The target is SFRICE_004315, from Noctuidae.

Target sequence: MNLTGSFNVVVTRLDICHGPKRNDCTNIHATIKNNVSLDVDVVVTENMSPNKAKVFAISNGNEMMRLQLSKPCENLFVNPILTNLVNLTKNCIVKKGHYKFSLNYEEILRAYYGGLHLYGLYTFKSILYGDQCNFSCTIIEVQISRT

Starting minibinder: GESALEEAKKFIKKVAKKVADRLEKSGKFSKKEAEKIAKRVQKIAEEEVEEVAEENGLDSQQLLQAAFIVSLYLIIILDALIQRSRDSS

All structures and binding outcomes here are computed predictions, not experimental measurements.

## Design 1: Ile44Met/Phe68Trp/Arg84His

In the starting binder, Ile44 touches target Phe77, and Arg84 lies against target Asn84 and Leu85, hydrogen-bonding to the former's backbone. Phe68, on helix 3, sits among the target's Leu109, Tyr113, His117, Leu118, Tyr122 and Ile144. The mutations give a predicted loss, with no reliable binding pose. Tryptophan may crowd that pocket, though any of the three could be responsible.

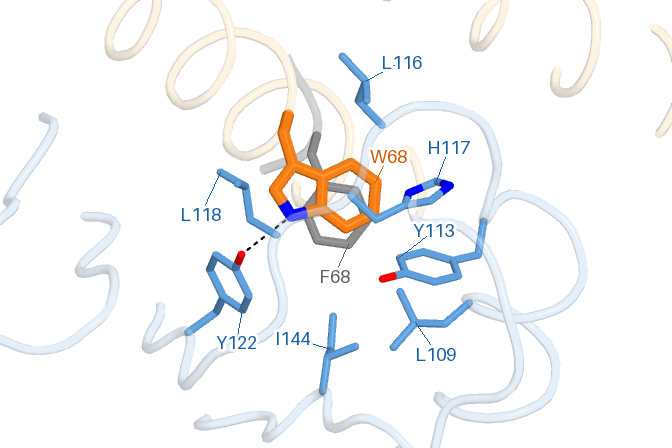
Phe68Trp near target Tyr113, Leu118 and Tyr122, with the old side chain gray, the new one orange and target residues blue. Each close-up shows one of several predicted models, with close polar atoms joined by dashes; the description keeps to bonds found in a majority of the models.

## Design 2: Arg40Met/Phe68Val/Leu74Glu

Besides Phe68, this design replaces Arg40, which grazes target Leu76, and Leu74, which rests on target Phe77. Predicted binding falls, and the binder's placement is uncertain. Valine probably underfills the pocket, while glutamate puts charge beside a hydrophobic ring.

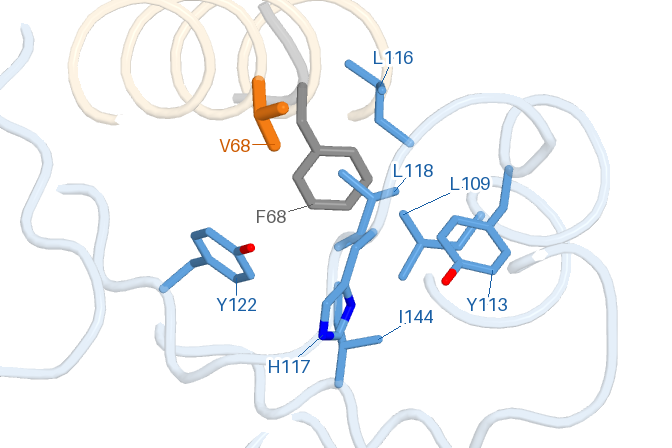
Phe68Val with target Leu109, Tyr113 and Tyr122.

## Design 3: Glu51Arg/Phe68His

Binder Glu51 only brushes target Gln68, whereas Phe68 is well surrounded. The outcome is a predicted loss without a dependable pose. Since Glu51 is peripheral, the smaller, more polar ring at 68 is the likelier cause.

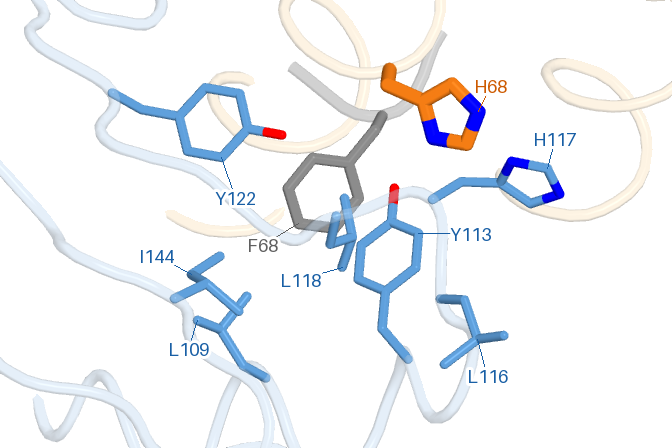
Phe68His with target Tyr113, His117 and Tyr122.

## Design 4: Arg22Tyr/Phe68Val/Leu72Tyr

Two residues change alongside Phe68. Arg22, on helix 1, touches target Ala111 and hydrogen-bonds to Tyr112; Leu72 lies against target Tyr113 and Phe124. A large predicted loss follows, and no pose is trustworthy. Shrinking one core side chain while enlarging its neighbor may spoil the fit.

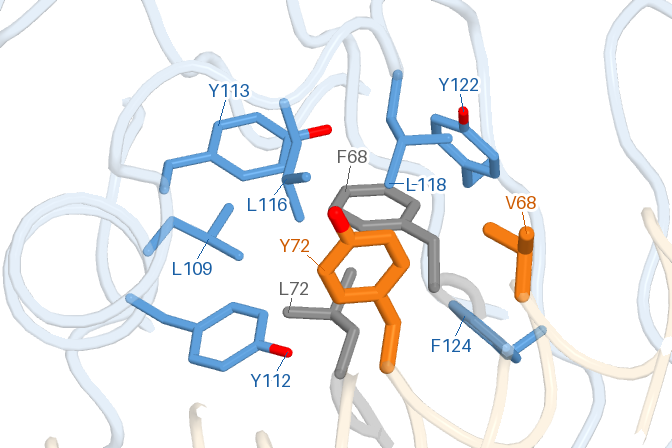
Phe68Val and Leu72Tyr with target Tyr112, Tyr113 and Phe124.

## Design 5: Val52Ser/Ser71Thr/Arg84Lys

Binder Val52 touches target Met65, Ser71 hydrogen-bonds to target Tyr113, and Arg84 meets target Asn84 and Leu85. This combination brings a predicted gain and becomes the parent. Thr71 keeps a hydrogen bond to Tyr113, and binder Leu78 now reaches target Phe77, but Ser52 and Lys84 have no consistent partners. The contacts do not clearly explain the gain.

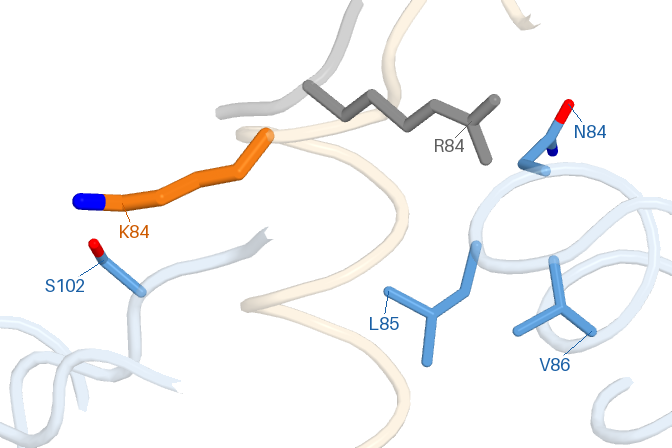
Arg84Lys with target Asn84 and Leu85.

## Design 6: Thr71Ser/Ile77Val

In the parent, Thr71 hydrogen-bonds to target Tyr113 and Ile77 touches target Ile81. Trimming both produces a predicted loss. Ser71 only skims Tyr113 and Val77 no longer holds Ile81, so either missing methyl group could matter.

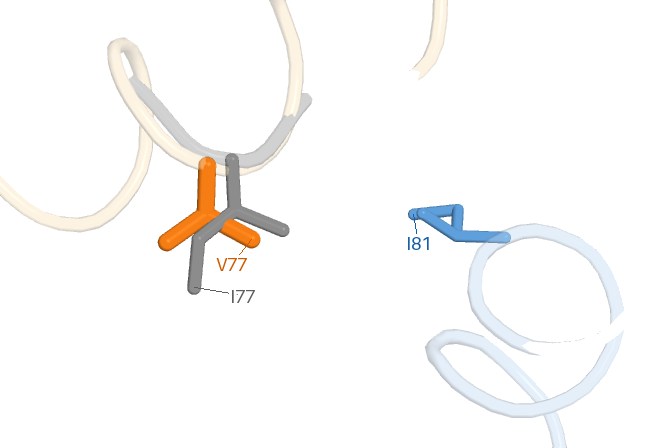
Ile77Val with target Ile81.

## Design 7: Arg40Gln/Ile75Val

Arg40, on helix 2, lightly contacts target Asn75, Leu76 and Phe77, while Ile75 leans on target Tyr112 and Tyr113. The result is a predicted gain, and both mutations carry forward. Gln40 settles against Leu76 and Phe77; Val75 keeps only Tyr112. Binder Lys28 and Glu48 add hydrogen bonds to target Asn84 and the Arg66 backbone, respectively, suggesting that the shorter side chains let the binder seat better.

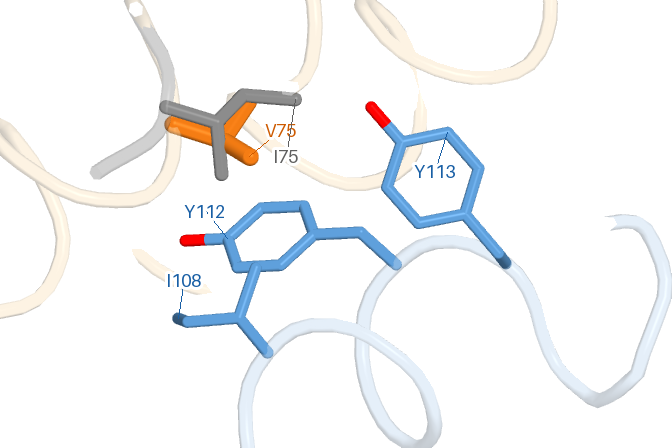
Ile75Val with target Ile108, Tyr112 and Tyr113.

## Design 8: Asp79Arg/Leu81Val

Binder Asp79 touches target Ile108 and hydrogen-bonds to Tyr112, close to the like-charged Glu107. Binder Leu81 meets target Pro80, Ile81 and Asn84. The predicted loss is large. Arg79 forms a salt bridge with Glu107 but leaves Tyr112, and binder Arg22 loses its hydrogen bond to that tyrosine. Val81 trades Pro80 for Leu85. The new charge pair apparently cannot offset what is given up.

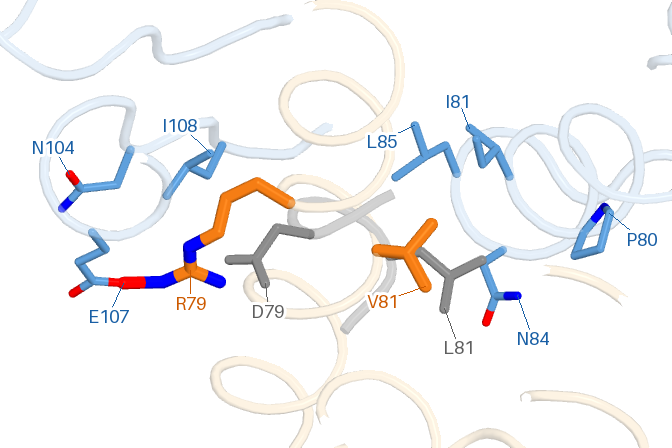
Asp79Arg and Leu81Val with target Pro80, Ile81, Glu107 and Ile108.

## Design 9: Leu64Tyr/Asp79Arg

Here the mutation of Asp79, the partner of target Tyr112, is paired with one at Leu64, which touches target Met1. Predicted binding drops sharply. Tyr64 reaches target Leu118 and Arg79 again pairs with Glu107, but Tyr112 loses its hydrogen bonds from binder positions 22 and 79. The repetition implicates Arg79.

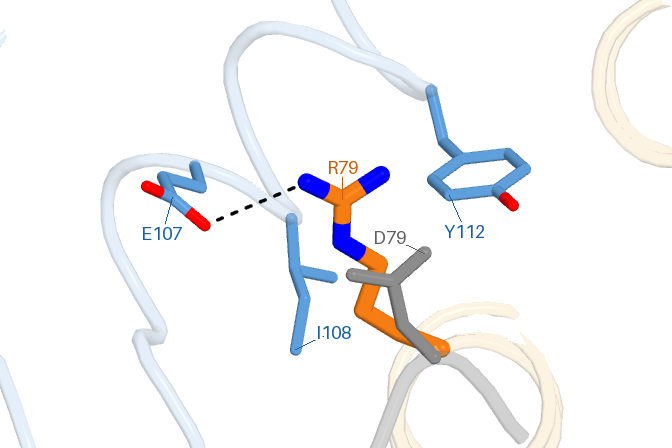
Asp79Arg with target Glu107, Ile108 and Tyr112.

## Design 10: Arg22Phe/Phe68Trp/Leu74Ile

In this parent, Arg22 forms a salt bridge with target Glu107 and a hydrogen bond with Tyr112. Phe68 occupies its pocket, and Leu74 touches target Phe77. The design suffers a large predicted loss, and its pose is unresolved. Phenylalanine cannot reproduce arginine's polar bonds, and tryptophan may fit poorly at 68.

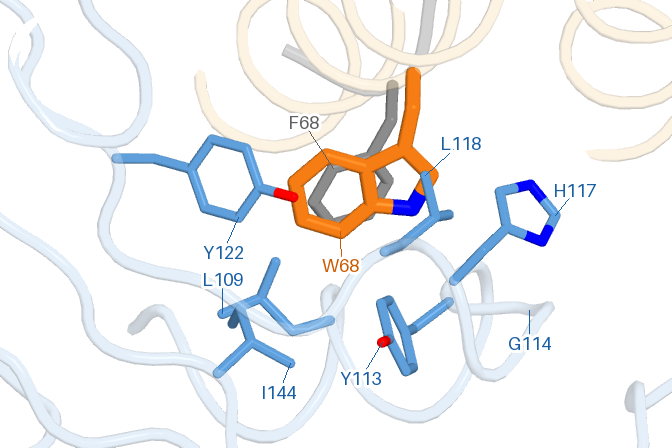
Phe68Trp with target Leu109, Tyr113 and Ile144.

## Design 11: Asp79Met/Leu81Ile

Asp79, beside target Glu107 and Tyr112, and Leu81, against target Pro80, Ile81 and Asn84, both receive hydrophobic replacements. A large predicted loss results. Met79 still touches Ile108 and Tyr112, but neither it nor binder Arg22 hydrogen-bonds to the tyrosine. Binder Ile81 exchanges Pro80 for Leu85. As with arginine at 79, lost polar bonding seems to outweigh relief of the charge repulsion.

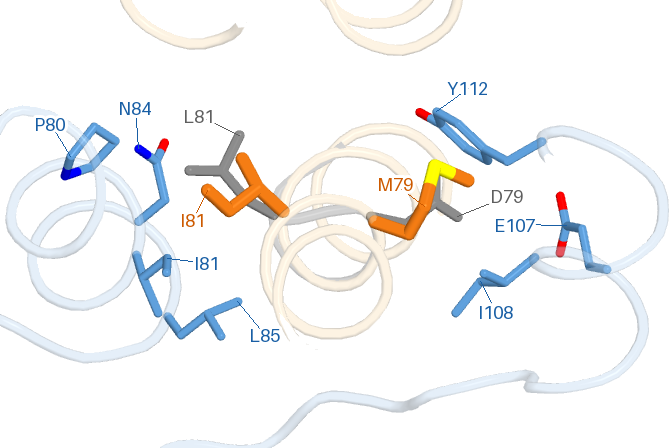
Asp79Met and Leu81Ile with target Ile81, Leu85 and Tyr112.

## Design 12: Phe68Tyr/Leu78Ile

Phe68's pocket includes target Leu109, and Leu78 covers target Phe77 and Ile81. Changing both gives a predicted loss. Tyr68 stays in the pocket but lets go of Leu109, while Ile78 leaves both its partners and merely grazes target Tyr112. Both hydrophobic patches may be sensitive to side-chain shape.

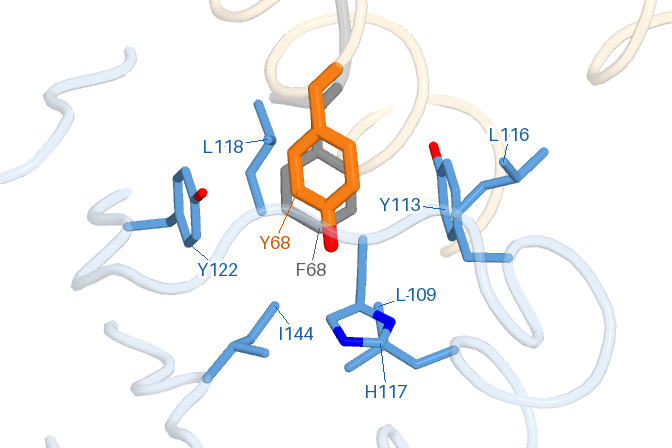
Phe68Tyr with target Leu109, Tyr113 and Tyr122.

## Design 13: Ile76Ser/Ser88Asp

Binder Ile76 contacts target Leu103, Tyr105 and Ile108; Ser88, near the C-terminus, has no stable partner. The pair yields a predicted gain and becomes the parent. Ser76 retains only Tyr105, and Asp88 remains unengaged. Binder Gln83 now hydrogen-bonds to the target's Asn104 backbone and Lys84 reaches target Phe101, although hydrogen bonds from Arg22 to target Tyr112 and from Lys84 to the target's Leu85 backbone disappear. A smaller residue at 76 may let helix 3 approach this strand.

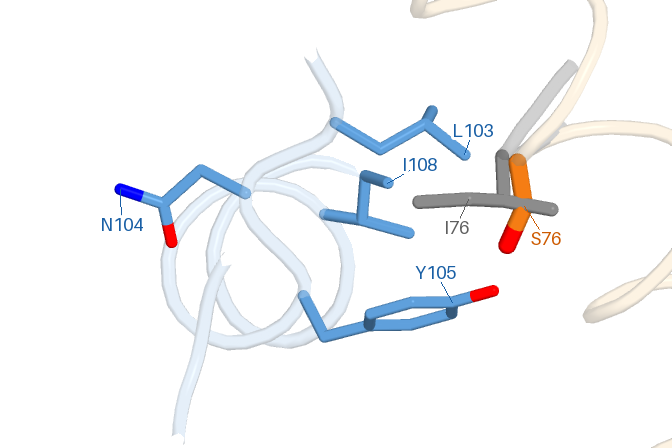
Ile76Ser with target Leu103, Tyr105 and Ile108.

## Design 14: Leu58Tyr/Gln62Glu/Tyr73Phe

Binder Leu58, in a loop, makes no lasting contact, and Gln62 brushes target Met64. Tyr73 lies on target Val55, Met65 and Phe124 and hydrogen-bonds to Ser126. Predicted binding is essentially unchanged, so the parent stays. Tyr58 reaches Met64, Glu62 remains marginal, and Phe73 keeps its hydrophobic neighbors but loses Ser126. The hydroxyl may be dispensable, or other new contacts may compensate.

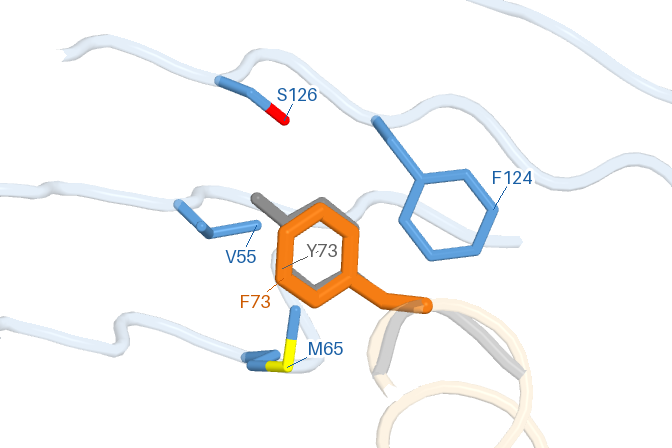
Tyr73Phe with target Val55, Met65, Phe124 and Ser126.

## Design 15: Lys18Gln/Arg22Met/Ala80Glu

Lys18 and Arg22 both lie against target Tyr112, with Arg22 also touching Ala111 and pairing with Glu107. Ala80 faces target Phe101 and Leu103. The mutations lead to a predicted loss. Gln18 and Glu80 hydrogen-bond to the backbones of target Ala111 and Ser102, respectively, but Met22 lacks the salt bridge, and binder Phe29 and Ile37 leave target Pro80. The lost charge pair or the extra bulk at 80 could be responsible.

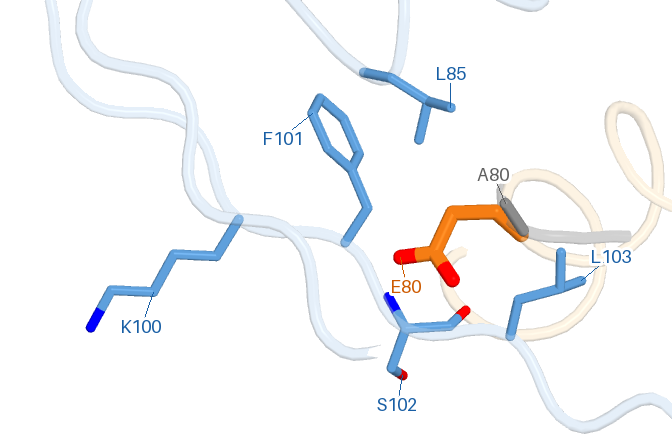
Ala80Glu with target Phe101, Ser102 and Leu103.

## Design 16: Ser76Trp/Gln83His

Ser76 touches target Tyr105, while Gln83 lies by target Glu107 and hydrogen-bonds to the Asn104 backbone. The predicted loss is large. Trp76 hydrogen-bonds to Tyr105 and reaches target Leu103, Ile108 and Ile140, yet His83 swaps the Asn104 bond for one to Glu107, and binder Lys84 leaves target Phe101. The bulky ring may hold the helix away from the strand.

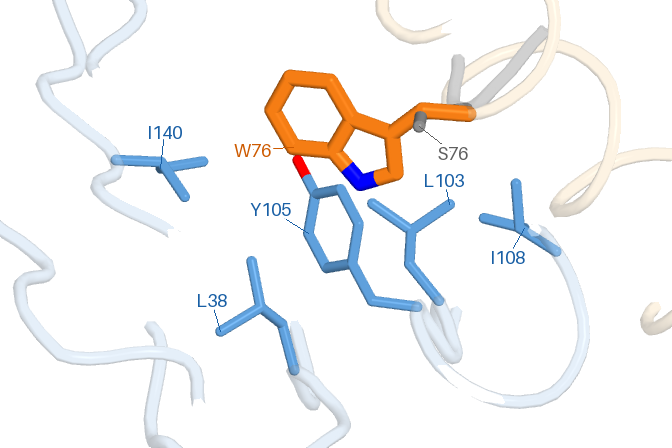
Ser76Trp with target Leu103, Tyr105, Ile108 and Ile140.

## What the predictions favor

Design 13 is the best overall, a large predicted gain over the start, with a confidently modelled interface. It carries Arg40Gln/Val52Ser/Ser71Thr/Ile75Val/Ile76Ser/Arg84Lys/Ser88Asp.

Final sequence: GESALEEAKKFIKKVAKKVADRLEKSGKFSKKEAEKIAKQVQKIAEEEVEESAEENGLDSQQLLQAAFIVTLYLVSILDALIQKSRDDS

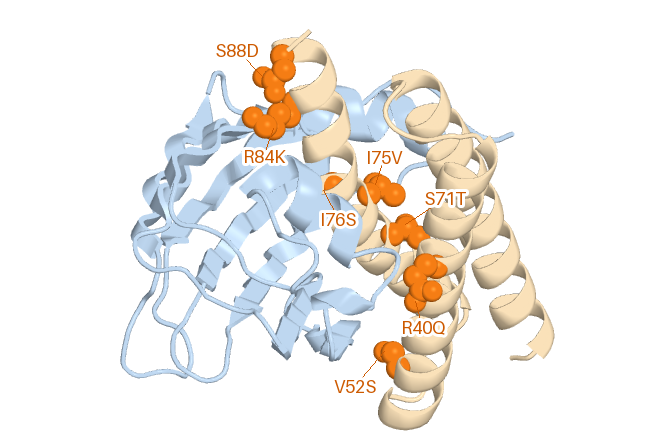
The final complex, with the target pale blue, the binder pale orange and side chains that differ from the start as orange spheres.

No mutation was tested alone, so preferences at single positions are inferences. Helix 3 carries most of the interface. The predictions favor phenylalanine at binder position 68, in the pocket lined by target Leu109, Tyr113 and Tyr122; every design with Trp, Val, His or Tyr there loses ground. Nearby, they favor Thr71 bonding to target Tyr113, Leu72 against target Phe124, and an aromatic ring at 73. Binder Leu74, Ile77, Leu78 and Leu81 supply hydrophobic cover for target Phe77, Pro80 and Ile81, supported by Gln40 and Ile44 from helix 2.

Around target Tyr112 and Glu107, the predictions favor keeping binder Asp79 and Arg22, despite the aspartate's like-charged neighbor. Small side chains suit binder positions 75, 76 and probably 80, with Gln83 reaching the target's backbone. The changes to avoid are replacing Phe68, exchanging Asp79 for an apparently better charge match, and adding bulk at 76 simply to touch more of the target.